Q: The target is 8-oxo-dGTP diphosphatase from Bacteroidota, with this sequence: MIDVVAGIIWKDGRILLARRGKQKHLAGKWEFPGGKIELGESAEIALERELKEELSIQTRTEDFFDLNIHHYSSVSIKLQAYNSAYISGEICLSDHDKIEWVEIQDLLKYDFAEADIPLVYKLMQKFGYKDIN

The starting minibinder is: QNLTIEEQLGRANTQFWRKIYKGERPTADELRSGIAVIENVIANGKDQMIIDEAKRLLPIFQAALRRAEQ

Backbone model:
Amino acid sequence: MIDVVAGIIWKDGRILLARRGKQKHLAGKWEFPGGKIELGESAEIALERELKEELSIQTRTEDFFDLNIHHYSSVSIKLQAYNSAYISGEICLSDHDKIEWVEIQDLLKYDFAEADIPLVYKLMQKFGYKDIN
Amino acid sequence: QNLTIEEQLGRANTQFWRKIYKGERPTADELRSGIAVIENVIANGKDQMIIDEAKRLLPIFQAALRRAEQ
């Protein structure tokens, strides 16, 4: 099982989404940015480190939002999602080829990686959007 | 490889929302299978945050099952 953290990164009421670049598995799929939690590292520190490495931004990890286990092919991923506040930095992409600041009602317009789909729906449901009813 | 009950919940959760995302409806059999997994996690789970997620999902799956059986 691989421990992974993802950020629901807020700026001016919008959420940051990132599209996976051509060199990555699932190229062209959108995701909430984050990465693996390293040995001895807290989820909060891992998220702030990953966002600085991947996007060159400083963020503040806030409250926990979601924990899910995703069985992906032959491996399980323990995904922890945190609300995160954008602090500073000009976004500089490395492994992603595009970012967008997205309003919650527009999330379903994006082609998400499979592991992120439940998080999208939990987030939309929190803000009163109900797609199955 | 045998999945833990927590991993089974994650599979059921992802499969459910992926179908909704594609504009599809889960079958009644898929929903009954998912509900059984959810109930097993509520009864026998070891991680309280995963148990809480199972409790959140149960009414969602039950409502979907009622619609599928109509």
């Amino acid at each position: 099982m691989i421990d992974v953290v993802a950020g629901i990164i807020w700026k001016d009421g919008r959420i940051l989404l990132a599209r996976r670049g051509k060199q990555k598995h699932l190229a062209g799929k959108w995701e909430f940015p984050g990465g693996k939690i390293e040995l001895g590292e807290s989820a909060e520190i891992a998220l702030e480190r990953e966002l600085k490495e991947e996007l060159s931004i400083q963020t503040r990890t806030e409250d926990f939002f979601d924990l899910n286990i995703h069985h992906y092919s032959s491996v399980s991923i323990k995904l922890q999602a945190y609300n995160s506040a954008y602090i500073s930095g000009e976004i500089c992409l490395s492994d992603h080829d595009k970012i967008e600041w997205v309003e919650i009602q527009d999330l379903l317009k994006y082609d998400f990686a499979e592991a992120d789909i439940p998080l999208v729906y939990k987030l939309m449901q929190k803000f009163g959007y109900k797609d199955i009813n | 490889q045998n999945l833990t009950i927590e991993e089974q919940l994650g599979r059921a959760n992802t499969q459910f929302w992926r179908k909704i995302y594609k504009g599809e409806r889960p079958t009644a059999d898929e929903l009954r299978s998912g509900i059984a997994v959810i109930e097993n996690v509520i009864a026998n789970g070891k991680d309280q945050m995963i148990i809480d997620e199972a409790k959140r999902l149960l009414p969602i799956f039950q409502a979907a099952l009622r619609r599928a059986e109509q």

A: Every structure and every judgement about binding here comes from prediction, not measurement.

Q: The first variant swaps binder Asp47 to Tyr and Arg67 to Trp. Asp47, in a loop, forms a salt bridge with target Lys78, and Arg67, in helix 3, hydrogen-bonds to the backbone of target Ile132. What is your verdict?

A: Unfavourable; predicted binding drops sharply, and no reliable pose emerges. Trading two charged contacts for bulky rings may be the cause. The starting design remains the parent, the one each variant is built on and compared with.

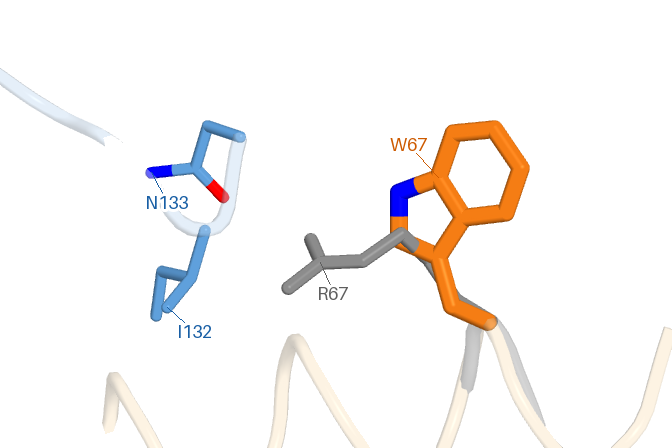
Arg67 to Trp near target Ile132 and Asn133, with the variant laid onto the parent's pose, the old side chain gray, the new one orange and target residues blue. The close-ups each come from a single predicted structure, whose polar contacts are dashed; the description keeps to bonds found in a majority of the models.

Q: Binder Ile20, in helix 1, rests against target Tyr121 and Ile132. Does Ile20 to Leu bring stronger binding?

A: No; predicted binding roughly matches the parent's, so the swap is not kept. Leucine gives up that packing and makes a backbone hydrogen bond to Tyr121, which may offset the loss.

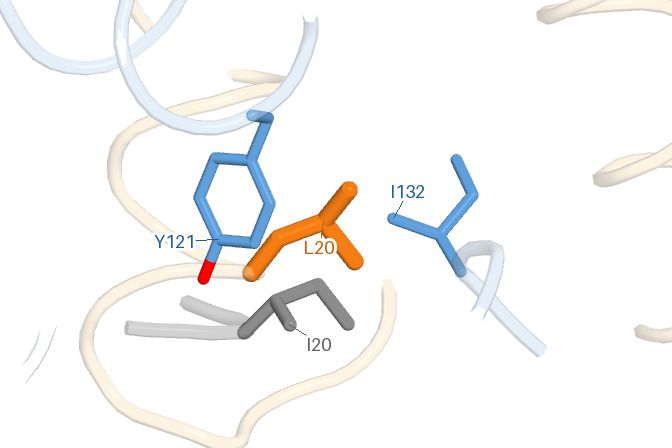
Ile20 to Leu beside target Tyr121 and Ile132.

Q: Binder Glu6, in helix 1, only grazes target Ile69. Does Glu6 to Phe damage the interface?

A: Yes, predicted binding suffers. The ring lies against Ile69, but binder Glu7 loses its packing with target Met1 and Ser76, as does binder Asn13 with target Pro118. Fitting the ring in may cost more than it returns.

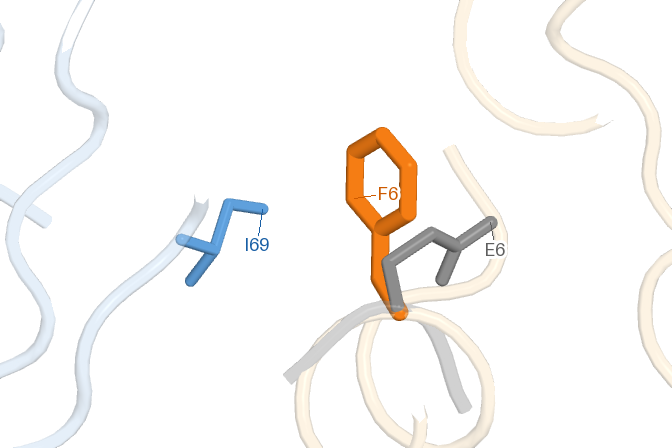
Glu6 to Phe beside target Ile69.

Q: Binder Leu3, in the opening loop, touches target His71. Glu7, in helix 1, contacts target Met1 and Ile69 and hydrogen-bonds to Ser76. How does Leu3 to Phe with Glu7 to Lys fare?

A: It fares far worse in prediction, with no trustworthy placement on the target. The charge reversal, the larger ring or both could be responsible.

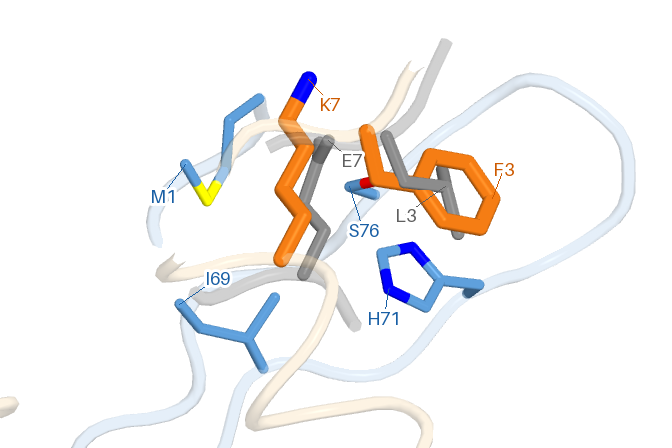
Leu3 to Phe and Glu7 to Lys, with target Met1, Ile69, His71 and Ser76.

Q: Returning to binder Glu6 and its faint contact with target Ile69, what verdict would you give Glu6 to Gln?

A: Neutral; computed binding is about flat, and the parent stays. Glutamine settles against Ile69, and binder Thr14 gains a hydrogen bond to target Asn68, without evident benefit. Since glutamine keeps glutamate's size, the charge here seems dispensable.

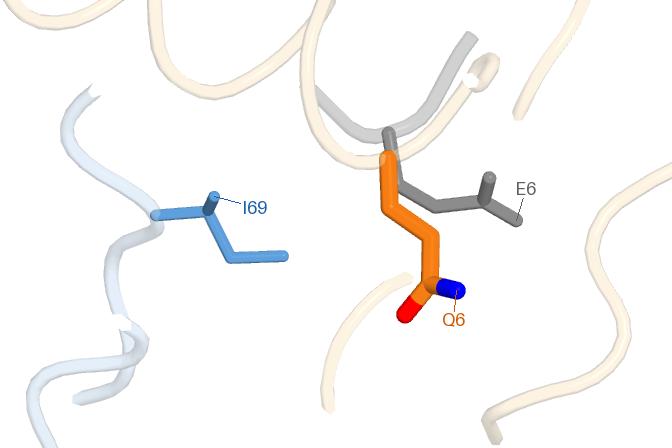
Glu6 to Gln beside target Ile69.

Q: Binder Thr14, in helix 1, hydrogen-bonds to target His70 and leans on Glu114. Does Thr14 to His strengthen binding?

A: No; it is predicted to bind much like the parent and is not kept. Histidine hydrogen-bonds to Glu114 instead of His70, plausibly an even exchange.

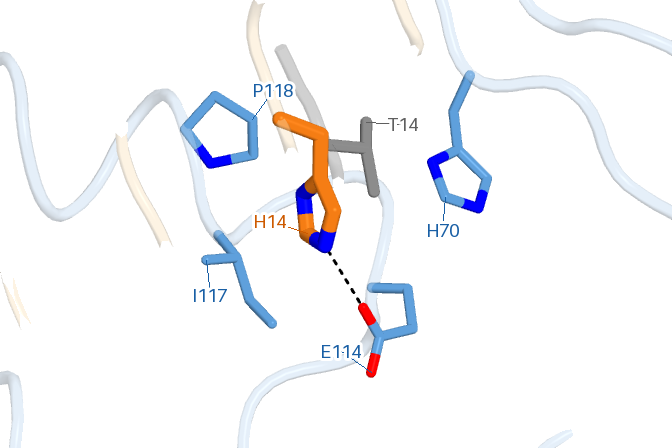
Thr14 to His among target His70, Glu114, Ile117 and Pro118.

Q: Would swapping that same Thr14 to Ser, next to target His70 and Glu114, damage the interface?

A: No, it is predicted to benefit binding, and this variant becomes the parent. Serine keeps the His70 hydrogen bond, nestles against that residue and also bonds to the backbone of target His71. Binder Asn13 gains a hydrogen bond to the backbone of target Ile69, though Glu7 loses its bond to target Ser76. Shedding threonine's methyl group probably lets the hydroxyl sit closer to this target strand.

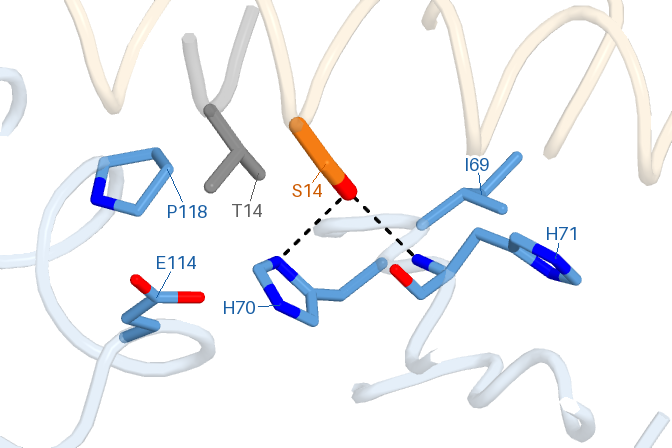
Thr14 to Ser with target Ile69, His70, His71, Glu114 and Pro118.

Q: In this parent, Leu9 in helix 1 brushes target Ile69, and Arg56 in helix 3 forms a salt bridge with target Asp66. How does Leu9 to Tyr with Arg56 to Ile fare?

A: It is predicted to fare worse. Tyrosine presses against Ile69, but isoleucine finds no lasting contact. The lost salt bridge may outweigh the added packing, though neither swap is tested alone.

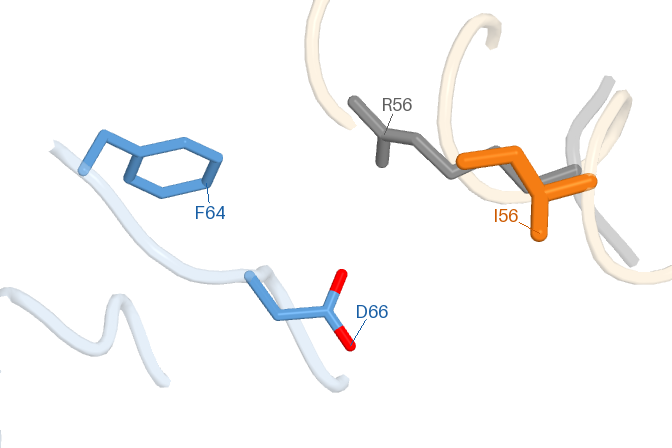
Arg56 to Ile near target Phe64 and Asp66.

Q: Binder Gly10, in helix 1, skims target Ile69, His70 and His71. Met49, in helix 3, lies across target Phe64, Leu67, Lys78 and Gln80. What is the verdict on Gly10 to Ala with Met49 to Gln?

A: Unfavourable; modelled binding goes down. The binder shifts, with alanine meeting target Leu67, Asn68 and Ile69, while glutamine retains only Phe64. Binder Asn13 loses its hydrogen bonds to the strand. A polar amide may suit methionine's largely hydrophobic patch poorly, but the two effects cannot be separated.

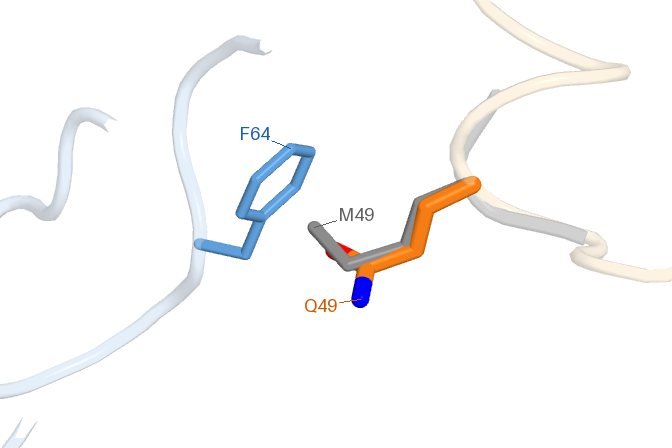
Met49 to Gln beside target Phe64, with the parent laid onto the new pose.

Q: Binder Arg11, in helix 1, rests on target His71, and Asp47 still pairs with target Lys78. Does Arg11 to Lys with Asp47 to Tyr bring stronger binding?

A: No, predicted binding weakens greatly, leaving no dependable pose to inspect. Both variants with Tyr47 behave this way, which suggests the salt bridge matters, although each carries a second swap.

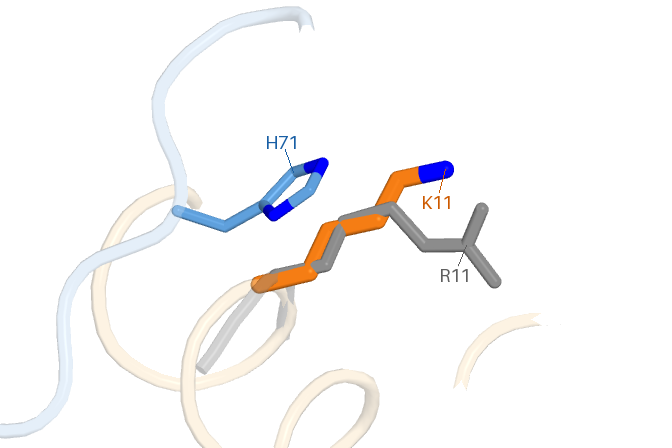
Arg11 to Lys near target His71, with the variant laid onto the parent's pose.

Q: Binder Trp17, in helix 1, sits against target Pro118, Tyr121 and Ile132. Ile50, in helix 3, touches target Met1 and Ile69. Does Trp17 to Thr with Ile50 to Met harm the interface?

A: Yes, binding is expected to suffer badly, and the binder's position becomes uncertain. Threonine is probably too small to cover the hydrophobic surface under the tryptophan ring, and the more flexible methionine may add to the cost.

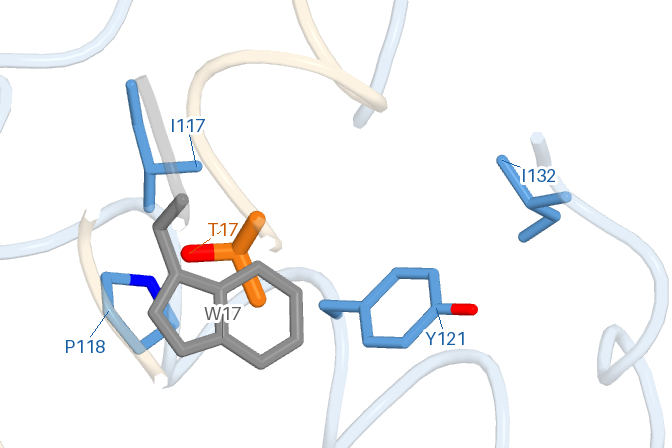
Trp17 to Thr with target Ile117, Pro118, Tyr121 and Ile132.

Q: Binder Met49 spans target Phe64, Leu67, Lys78 and Gln80, while Arg67 now just reaches target Ile132 and Asn133. How does Met49 to Tyr with Arg67 to Asn fare?

A: Far worse, by prediction. Tyrosine contacts target Phe64 and hydrogen-bonds to Asp66, Lys122 and the Leu67 backbone, while asparagine grazes Asn133. However, binder Asp47 loses its salt bridge, and Asn13 and Ser14 lose their bonds to the target backbone. The new contacts may come at the expense of more valuable ones.

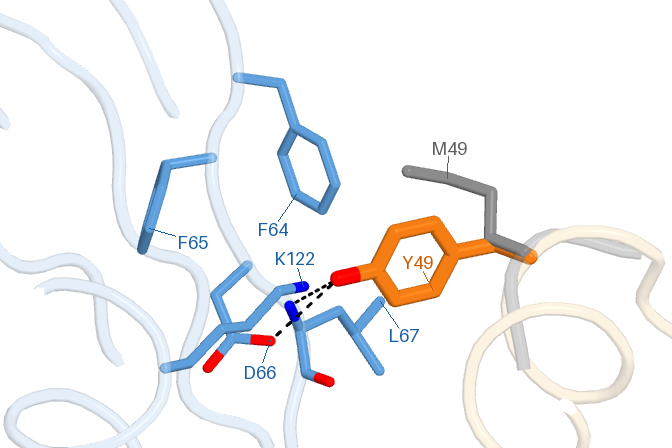
Met49 to Tyr with target Phe64, Asp66, Leu67 and Lys122, the parent laid onto the new pose.

Q: Binder Arg18, in helix 1, forms a salt bridge with target Glu114, and Ile50 contacts target Met1 and Ile69. What verdict would you give Arg18 to Leu with Ile50 to Val?

A: Unfavourable; computed binding falls. Leucine touches Glu114 but cannot pair with its charge, and the shorter valine has no stable contact. The pose shifts, and binder Asn13 and Ser14 again lose their bonds to the target backbone. Either swap could be loosening the fit.

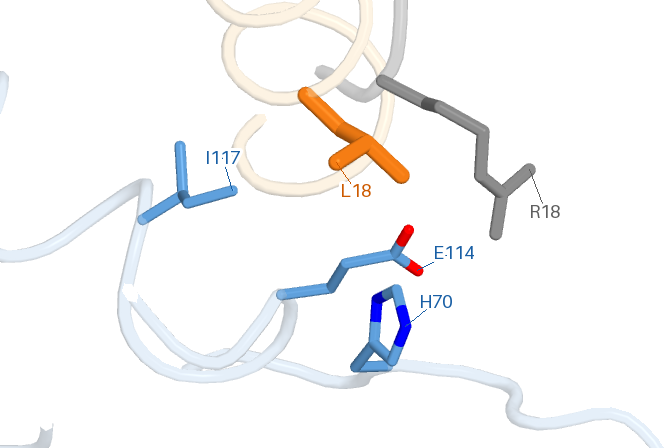
Arg18 to Leu near target His70, Glu114 and Ile117.

Q: With binder Arg11 on target His71 and Arg18 paired with target Glu114, does Arg11 to Met with Arg18 to Ala strengthen binding?

A: No, modelled binding is much weaker. Methionine only brushes target Ile69, alanine has no consistent partner, and the same bonds to the target backbone disappear. The arginines may together help hold helix 1 in place.

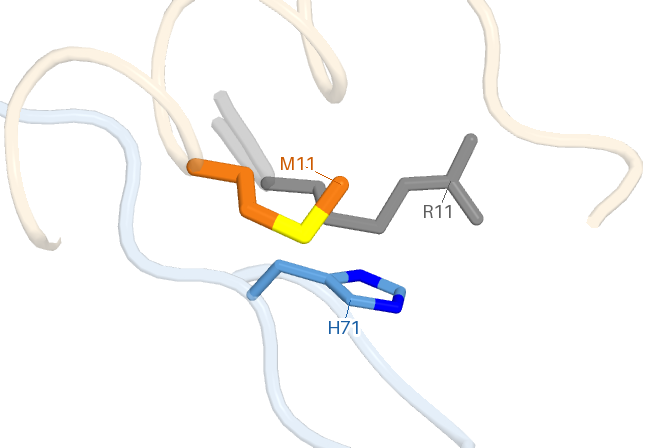
Arg11 to Met near target His71.

Q: Binder Lys55, in helix 3, has no sustained contact with the target. Does Lys55 to Arg damage the interface?

A: No, predicted binding holds, and the parent is unchanged. Arginine does not engage the target either, so keeping the charge at this position presumably alters little.

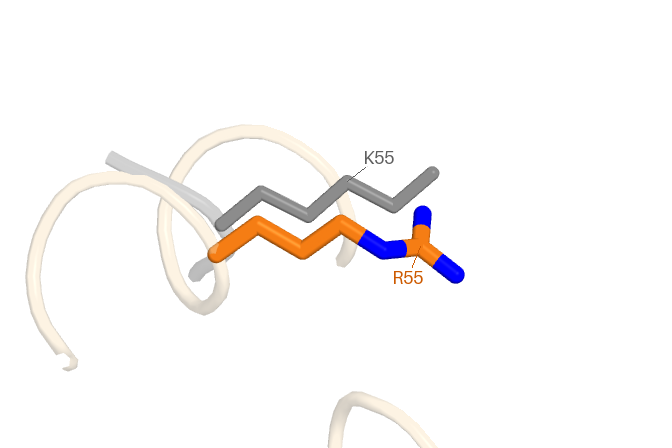
Lys55 to Arg, with no target residue close enough to draw.

Q: In the binder's loops, Leu3 touches target His71 and Asp47 pairs with target Lys78. How does Leu3 to Gln with Asp47 to Asn fare?

A: It is predicted to fare far worse. Glutamine lets go of His71, asparagine scarcely reaches Lys78, and binder Glu53 loses a salt bridge with target Lys122. Asparagine has nearly aspartate's shape, which points to a role for the charge, though the Leu3 swap may contribute.

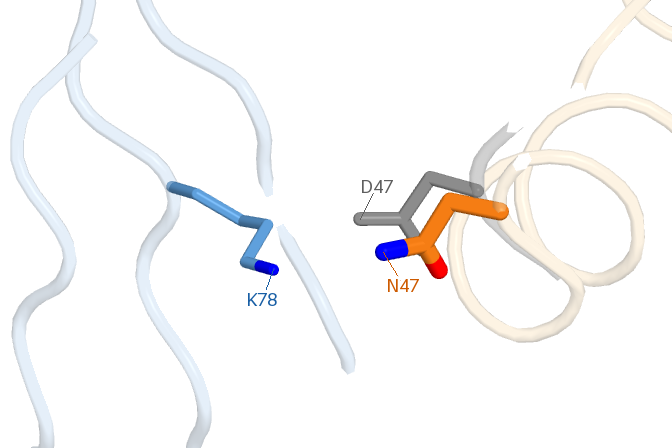
Asp47 to Asn beside target Lys78.

Q: Binder Gly10 lightly contacts target Ile69, His70 and His71. Glu53, in helix 3, touches target Leu67 and pairs with Lys122, but lies near the like charge of Asp66. What is the verdict on Gly10 to Ala with Glu53 to Leu?

A: Favourable; predicted binding goes up, and both swaps are kept. Alanine fits against target Ile69 and His70, and leucine against Leu67, Asn68 and Ile69. Binder Leu9 also closes onto Ile69, while Leu3 leaves target His71. Added hydrophobic contact and relief from Asp66 repulsion plausibly outweigh the lost salt bridge. Neither swap earns the credit alone, and Ala10 also appears in the weaker-scoring Gln49 variant.

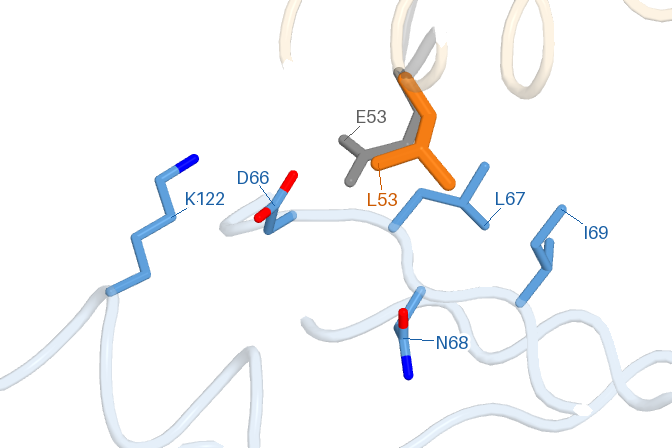
Glu53 to Leu with target Asp66, Leu67, Asn68, Ile69 and Lys122.

Q: Which design is best overall?

A: The one carrying Gly10 to Ala, Thr14 to Ser and Glu53 to Leu. It is predicted to bind far better than the start, with a confidently modelled interface. Its sequence is: QNLTIEEQLARANSQFWRKIYKGERPTADELRSGIAVIENVIANGKDQMIIDLAKRLLPIFQAALRRAEQ

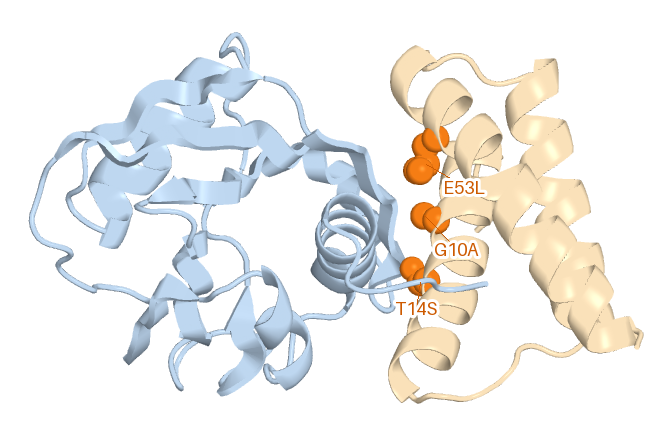
The final complex, with the target pale blue, the binder pale orange and side chains that differ from the start as orange spheres.

Q: What does this target want from a binder?

A: The predictions favour a close fit along the target strand from Leu67 to His71. On the binder, that means a small hydroxyl at position 14 and an amide at 13 for hydrogen bonds, with Ala10 and Leu53 together adding nonpolar contact. Hydrophobic Leu9, Met49 and Ile50 cover the same strand, and Arg11 rests on target His71.

Elsewhere, binder Trp17 and Ile20 cover the patch around target Tyr121, while binder Tyr21, never varied, hydrogen-bonds to the backbone of target Tyr110 and Phe112. The predictions also favour an acid at binder position 47 for target Lys78, and arginines at 56 and 18 near target Asp66 and Glu114, although Arg18 ends up touching without a salt bridge.

They argue against aromatic rings at binder positions 6, 47 and 49, shrinking Trp17 or Ile50, and removing those charges. Most of these cautions come from paired swaps, so the blame on any single position is tentative. Above all, they discourage gaining new contacts at the cost of the hydrogen bonds to the strand's backbone.